The target is a secretion system C-terminal sorting domain-containing protein from an unclassified Pedobacter.

Target sequence: MATANKNLITTQSELGTDGLITERGIKAYPNPLKETLNVSWGSPDKIFLKSLDVYSVGGNRVFSMSYKPDERQATITFQQLPPGTYLLVGRYSDSKTETIKLIKY

Starting nanobody, numbered sequentially along the chain: QVQLQESGGGLVQSGGSLRLSCAASRNISSLNSMGWYRQAPGNQRELVASIFDGGIRFYVDSVKGRFTISRDIAENTVYLQMNSLNPEDTAVYYCKGVEQYGDDPYNYWGKGTQVTVSS

Structure prediction before any mutation:
């Protein structure tokens, strides 16, 4: 006799959806962008985003900023940078990174 | 202030592999990024791959899945492993290093190494 368990699916309400991002994840918008990129990120318990860098794909770092543990957002201006592909790199306090490809027009 | 010397080029049949090396005259951990470019006859020099501090890598679409950029900090060397080569990969390959102080990048180039892929 086999018993099926129908209701062991964990609900989304335990994931911290009520206003604070509790898992890491960088959002960058608009993408594609023209001049200004808005960046927001999650900050898991005891881990924070230490820095954001932006690189041109040819190797130049065009932006670098460090952040405090309580910061969750930044604005990055791409004024006077040529159209093309860029890489947004976020570095966390545990040495893990996230990379987002940016398109500037 | 940084000297770059490429090696490992040569003649290879289509489908073959080569590994390029770029030796630097000083500690590459102080460079913001390194990369490989190539120039075929009659064309402008074009980016192939870059590696940034922290080991983050970028590849142009035409080489993704076939080429791998890597570095060995202890040997002050950057590599380009090139697999599944085809005649369109024939070019002089140049190593580039970028040293960044604030907004002012300093670019260093090697003299290049020839890669020829026969059909």

Every structure and every effect on binding described here is predicted by computation, not measured.

The first round makes the substitution Asp103→Tyr in the binder's CDR3, and the result is a better predicted binder. Aspartate has no lasting contact with the target, whereas tyrosine rests against target Val62, and binder Gln100 now also leans on target Arg61. An aromatic ring probably suits the nonpolar valine better than a carboxylate does. This design becomes the running best.

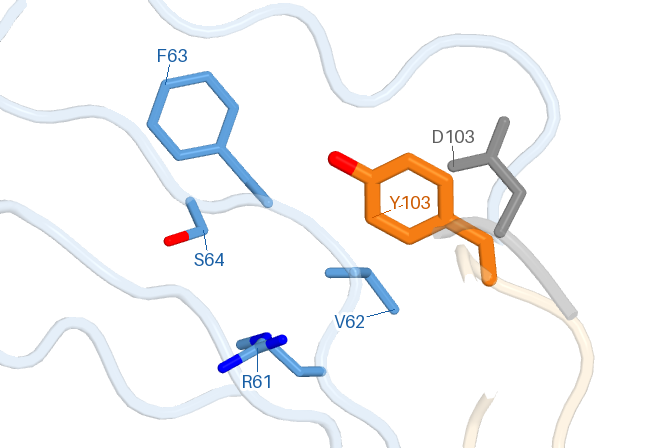
Asp103→Tyr, with the old side chain in gray, the new one in orange, and target Arg61, Val62, Phe63 and Ser64 in blue. Each close-up shows one of several predicted models, with close polar atoms joined by dashes; only those that persist from model to model count as bonds in the text.

Ser50→Arg, in CDR2, ranks far lower than the running best. The serine hydrogen-bonds to the backbone of target Val57, and with arginine the complex cannot be modelled reliably. A long, charged side chain may not fit where a small hydroxyl approaches the main chain. Serine stays.

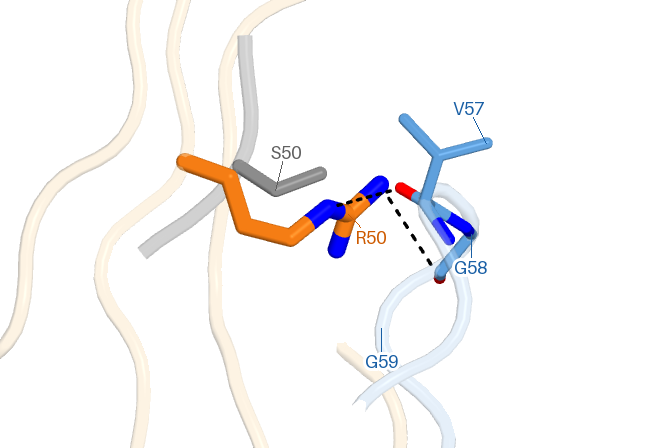
Ser50→Arg beside target Val57, Gly58 and Gly59.

The next round combines Asn32→Gln and Ser33→Gly in CDR1 with Asp53→Thr in CDR2, and the predicted effect is strongly negative. Binder Asn32 and Ser33 both hydrogen-bond to the backbone of target Gly59, while Asp53 only grazes target Tyr55 and Arg91. The variant's placement is uncertain. Disturbed bonds to Gly59 are a plausible cause, but no single substitution can be blamed, and none is kept.

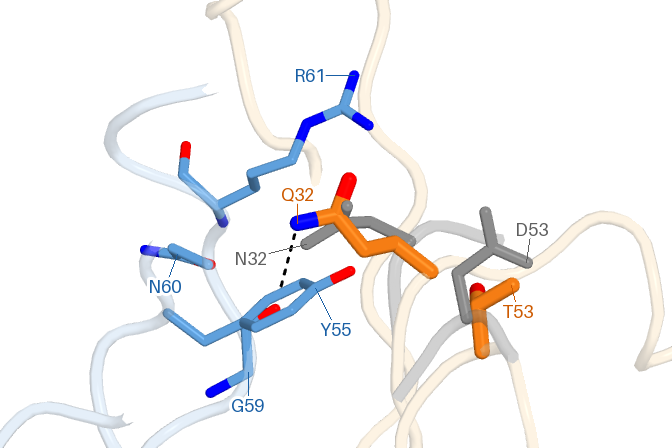
Asn32→Gln and Asp53→Thr with target Tyr55, Gly59, Asn60 and Arg61.

Gln100→Glu, in CDR3, gives a poorer predicted binder and is dropped. Glutamine lies against target Arg61 and hydrogen-bonds to its backbone. Although an acid might seem a natural partner for arginine, the variant finds no dependable binding position. The lost amide may matter, since glutamate's side chain cannot donate a hydrogen bond.

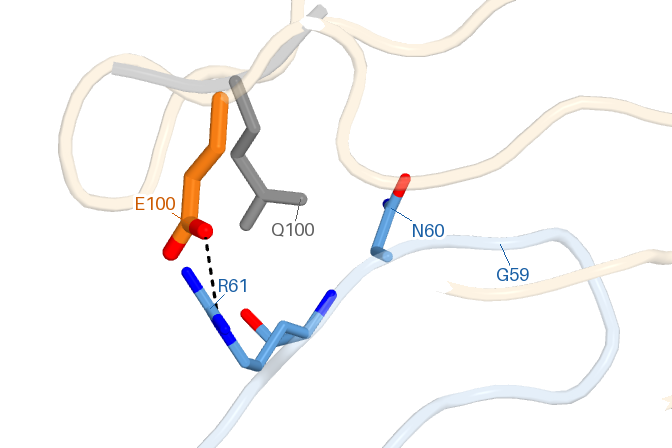
Gln100→Glu near target Gly59, Asn60 and Arg61.

Ser33→Asp is predicted to be very harmful. This CDR1 serine sits against target Gly59 as well as bonding to its backbone, and the aspartate variant has no well-defined docking. A larger, charged group is probably hard to accommodate so close to the main chain, so serine is retained.

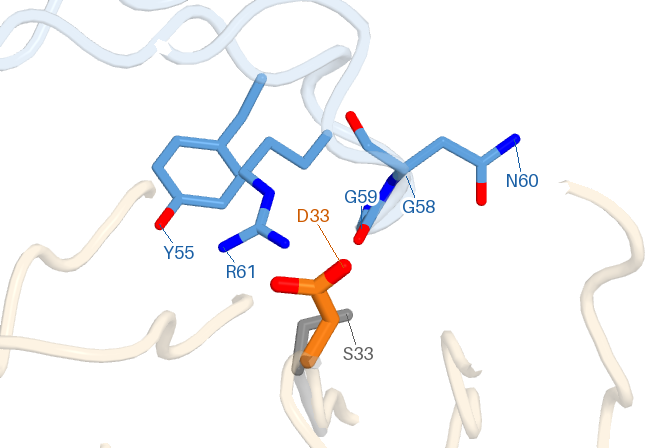
Ser33→Asp, laid onto the earlier design's pose, with target Tyr55 and Gly58 to Arg61.

With Phe52→Gly in CDR2, the design is expected to be a much weaker binder. The phenyl ring covers target Tyr55, Val57, Gly59 and Leu87, a largely nonpolar patch. Glycine offers nothing to cover it with and may also loosen the loop, which would explain why no convincing complex emerges. The running best is unchanged.

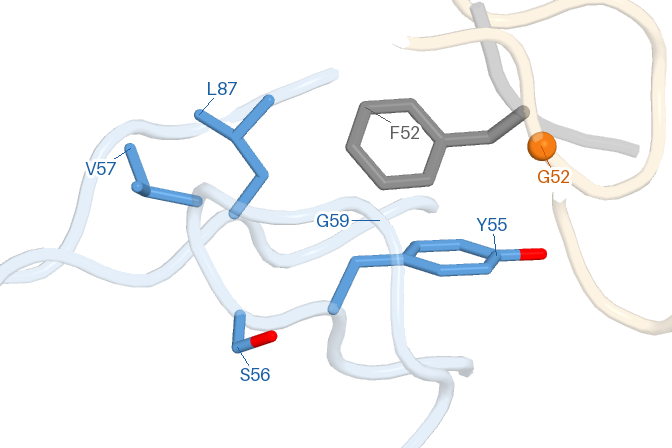
Phe52→Gly facing target Tyr55, Val57, Gly59 and Leu87.

Phe52→Tyr and Asp53→Pro in CDR2, together with Gln100→Trp in CDR3, give a far better predicted binder. Tyr52 keeps the contacts of phenylalanine and adds a hydrogen bond to the backbone of target Val57. Pro53 settles against target Tyr55 and bonds through its own backbone to target Arg91, both of which aspartate only brushes.

Trp100 stays in contact with target Arg61, spreads onto Tyr55 and Asn60, and hydrogen-bonds to the backbone of Gly59 instead of that of Arg61. Broader packing combined with backbone bonds probably underlies the gain, though the share of each substitution is unknown. All three enter the running best.

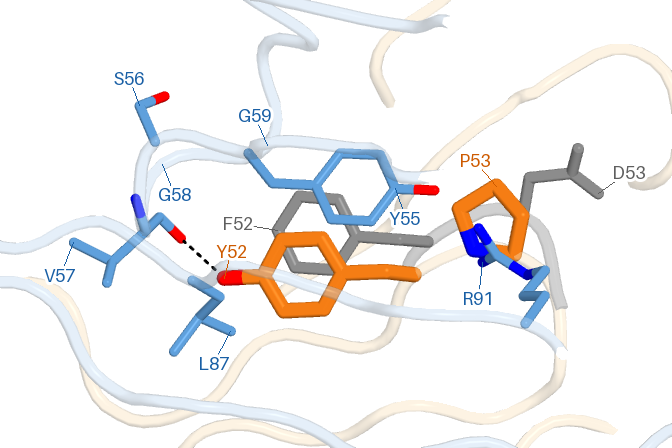
Phe52→Tyr and Asp53→Pro among target Tyr55 to Gly59, Leu87 and Arg91.

Trp100→Tyr ranks far lower, and tryptophan stays. The indole spans target Tyr55, Asn60 and Arg61, and the residue bonds to the Gly59 backbone; with tyrosine, the binder cannot be placed with confidence. Aromatic character alone seems insufficient, perhaps because the ring's shape and the position of its hydrogen-bond donor both matter.

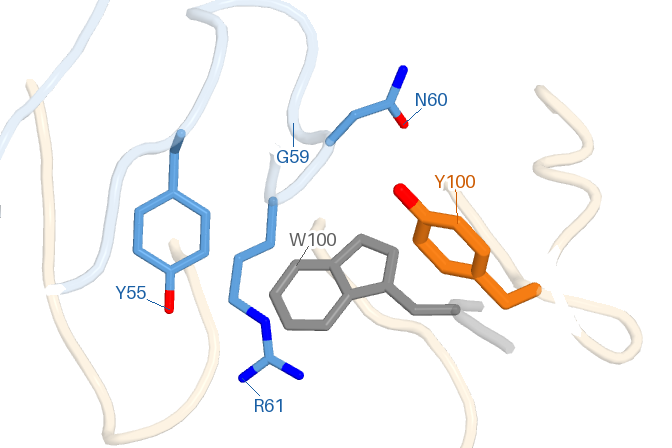
Trp100→Tyr with target Tyr55, Gly59, Asn60 and Arg61.

For Tyr52→Ile paired with Trp100→Asp, the predicted effect is negative. Ile52 still reaches target Tyr55 and Leu87 but loses Val57, including the backbone bond, and Gly59. Asp100 forms a salt bridge with target Arg61 while giving up tryptophan's other partners.

Elsewhere, binder Leu47 meets target Gly58, and binder Lys96 and Asn107 bond to target Asn60, but binder Phe58, Val98 and Tyr103 part from target Leu87, Gly59 and Val62, respectively. The new, mostly polar contacts apparently do not repay the lost packing, and the pair is discarded.

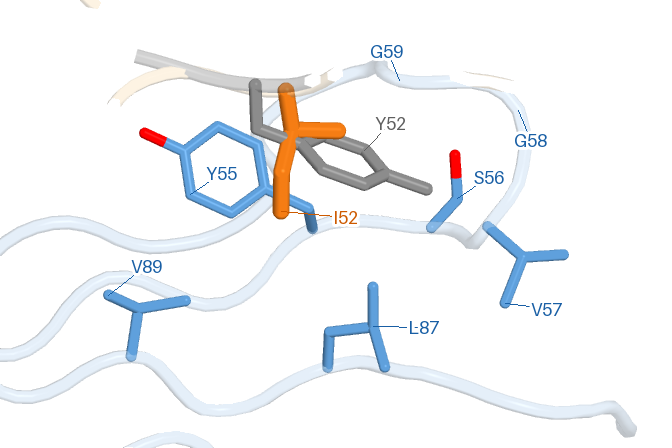
Tyr52→Ile beside target Tyr55 to Gly59, Leu87 and Val89.

A round with Ser33→Asn in CDR1 and Tyr52→Lys and Phe58→Tyr in CDR2 yields a much poorer predicted binder. In the running best, Ser33 holds target Gly59, and the rings at 52 and 58 share target Val57 and Leu87. Lysine would bring a charge to that nonpolar surface, but without a trustworthy model of the variant this is conjecture, and the three effects cannot be separated. None is carried forward.

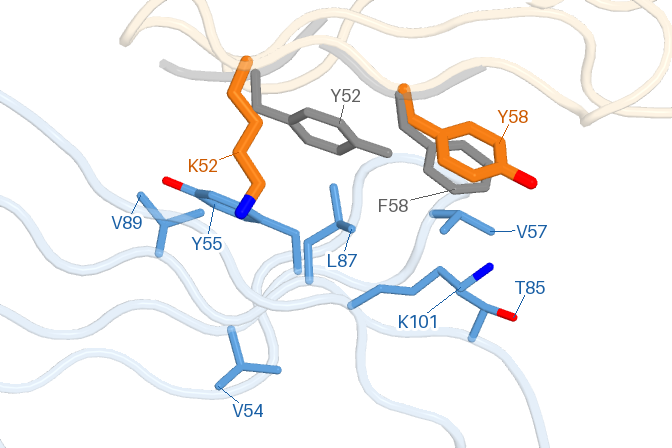
Tyr52→Lys and Phe58→Tyr, laid onto the earlier design's pose, near target Tyr55, Val57, Thr85 and Leu87.

Ser33→Ile in CDR1 with Val98→Gly in CDR3 is predicted to be severely harmful. Both original residues touch target Gly59. Isoleucine replaces a hydroxyl with bulk, while glycine removes a packing side chain, and either change could explain why the variant lacks a settled position. Both are rejected.

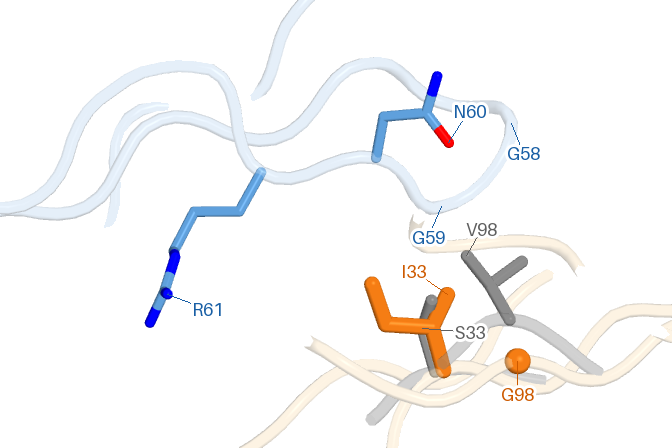
Ser33→Ile and Val98→Gly, superimposed on the earlier design's pose, with target Gly58 to Arg61.

Combining Tyr52→Ser and Phe58→Met ranks far below the running best. This removes both rings from target Val57 and Leu87; Tyr52 also covers target Tyr55 and Gly59, and Phe58 reaches Thr85. The new contacts cannot be assigned reliably, but a small polar residue and a flexible chain probably make a poor cover for this patch. The rings remain.

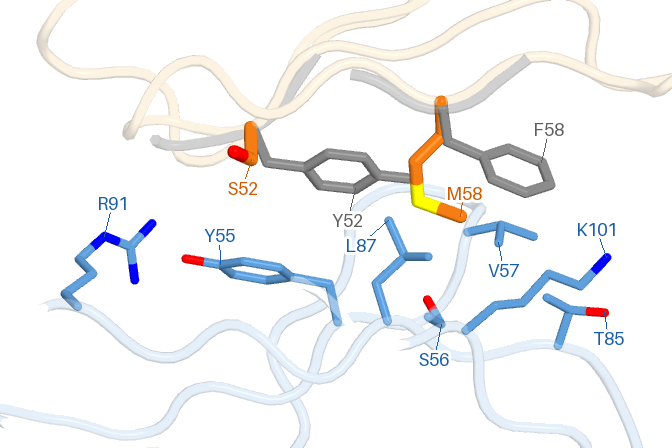
Tyr52→Ser and Phe58→Met, placed on the earlier design's pose, beside target Tyr55, Val57, Thr85 and Leu87.

Gly54→Ala, in CDR2, is expected to make a weaker binder. Either residue only skims target Arg91, but with alanine the neighbouring binder Pro53 loses its backbone hydrogen bond to that arginine. The added methyl may shift the loop's conformation. The running best keeps glycine in this round.

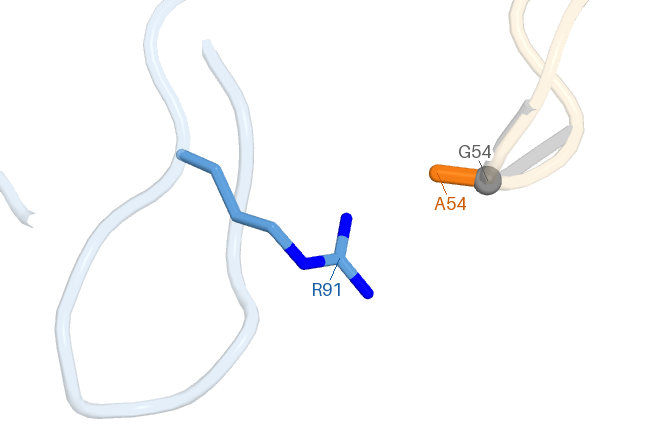
Gly54→Ala next to target Arg91.

When Gly54→Ala is joined by Phe58→Tyr, the design ranks higher, and both substitutions pass into the running best. Ala54 still hardly meets target Arg91, and Tyr58 lies on target Val57, Thr85 and Leu87 just as phenylalanine does. Binder Tyr52 gains a hydrogen bond to the backbone of target Ser56 and leaves Gly59, while binder Pro53 no longer rests on target Tyr55.

Since alanine alone ranks lower, the benefit appears to come from Tyr58, at least in this pairing. Its unchanged partners do not explain why, though the adjustment at Tyr52 may contribute.

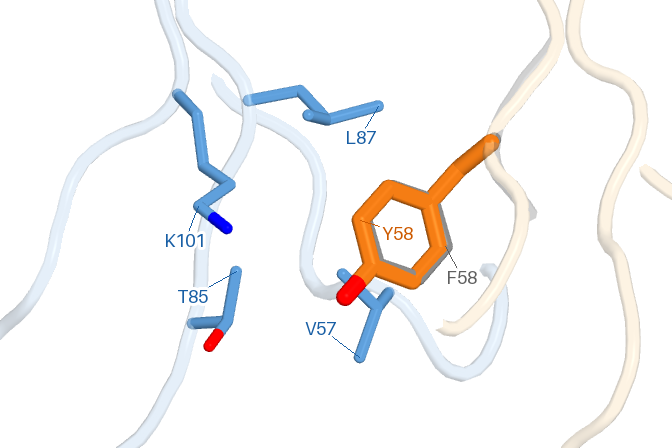
Phe58→Tyr with target Val57, Thr85, Leu87 and Lys101.

Tyr52→Phe, Tyr58→Phe and Trp100→Gln restore three starting residues, with a strongly negative predicted effect. Phe52 touches target Gly59 again but lacks the backbone bonds to Ser56 and Val57, and Phe58 keeps the same partners. Gln100 engages only target Arg61. Binder Asn32 recovers its bond to target Gly59, and binder Pro53 its contact with target Tyr55, yet these seem not to offset the missing hydroxyls and indole. The reversions are not adopted.

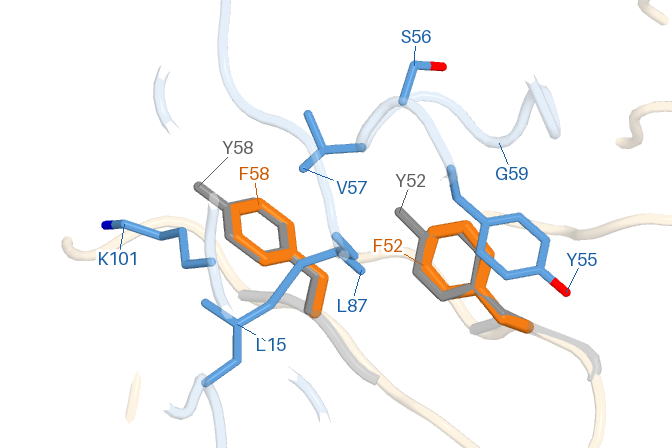
Tyr52→Phe and Tyr58→Phe near target Tyr55, Ser56, Val57, Gly59 and Leu87.

Ile56→Phe in CDR2 with Val98→Ser in CDR3 produces a far poorer predicted binder. Ile56 sits against target Val89 and Val98 against target Gly59, whereas the variant's docking is unresolved. Phenylalanine may crowd the first site, or serine may be too small and polar for the second. Neither is kept.

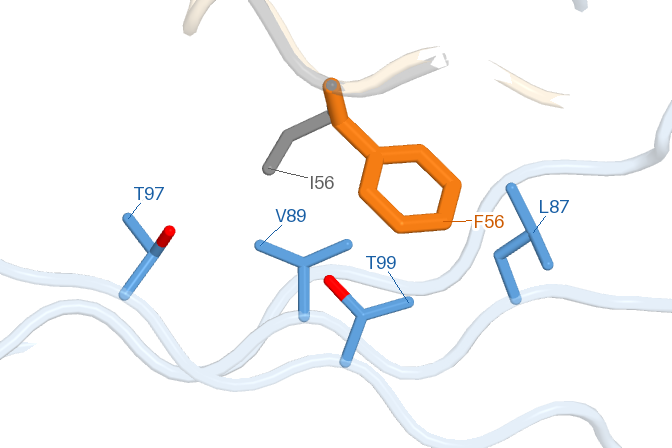
Ile56→Phe, overlaid on the earlier design's pose, with target Leu87, Val89, Thr97 and Thr99.

The best design overall carries Phe52→Tyr, Asp53→Pro, Gly54→Ala, Phe58→Tyr, Gln100→Trp and Asp103→Tyr. It ranks far higher than the starting nanobody, and its interface is predicted with moderate confidence.

Final sequence: QVQLQESGGGLVQSGGSLRLSCAASRNISSLNSMGWYRQAPGNQRELVASIYPAGIRYYVDSVKGRFTISRDIAENTVYLQMNSLNPEDTAVYYCKGVEWYGYDPYNYWGKGTQVTVSS

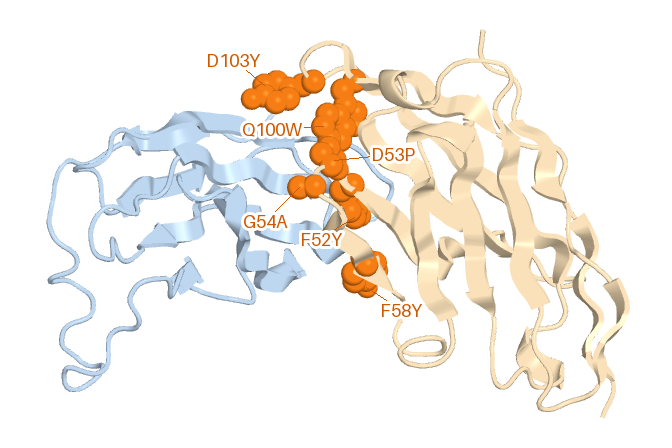
The whole final complex, with the target in pale blue, the binder in pale orange and the side chains that differ from the start as orange spheres.

Against this target, the predictions favor a binder that hydrogen-bonds to the backbone from Ser56 to Gly59 while covering the neighbouring side chains. In CDR2, that means tyrosines at 52 and 58 over target Val57 and Leu87, with Tyr52 also bonding to the main chain, and an aliphatic Ile56 against target Val89. In CDR3, they favor Trp100 across target Tyr55, Asn60 and Arg61, and Tyr103, which in the final model lies on target Val62 and Phe63 and bonds to the Ser64 backbone. Binder Pro53 and Ala54 are supported only in combinations.

Close to the target's loop, the preferred design keeps small hydroxyl side chains at Ser33 and Ser50, compact nonpolar Val98 on target Gly59, and Lys96 bonded to the backbone of target Gly58. The predictions argue against added bulk or charge at those serines, against stripping the rings from CDR2, and against exchanging Trp100 even for tyrosine.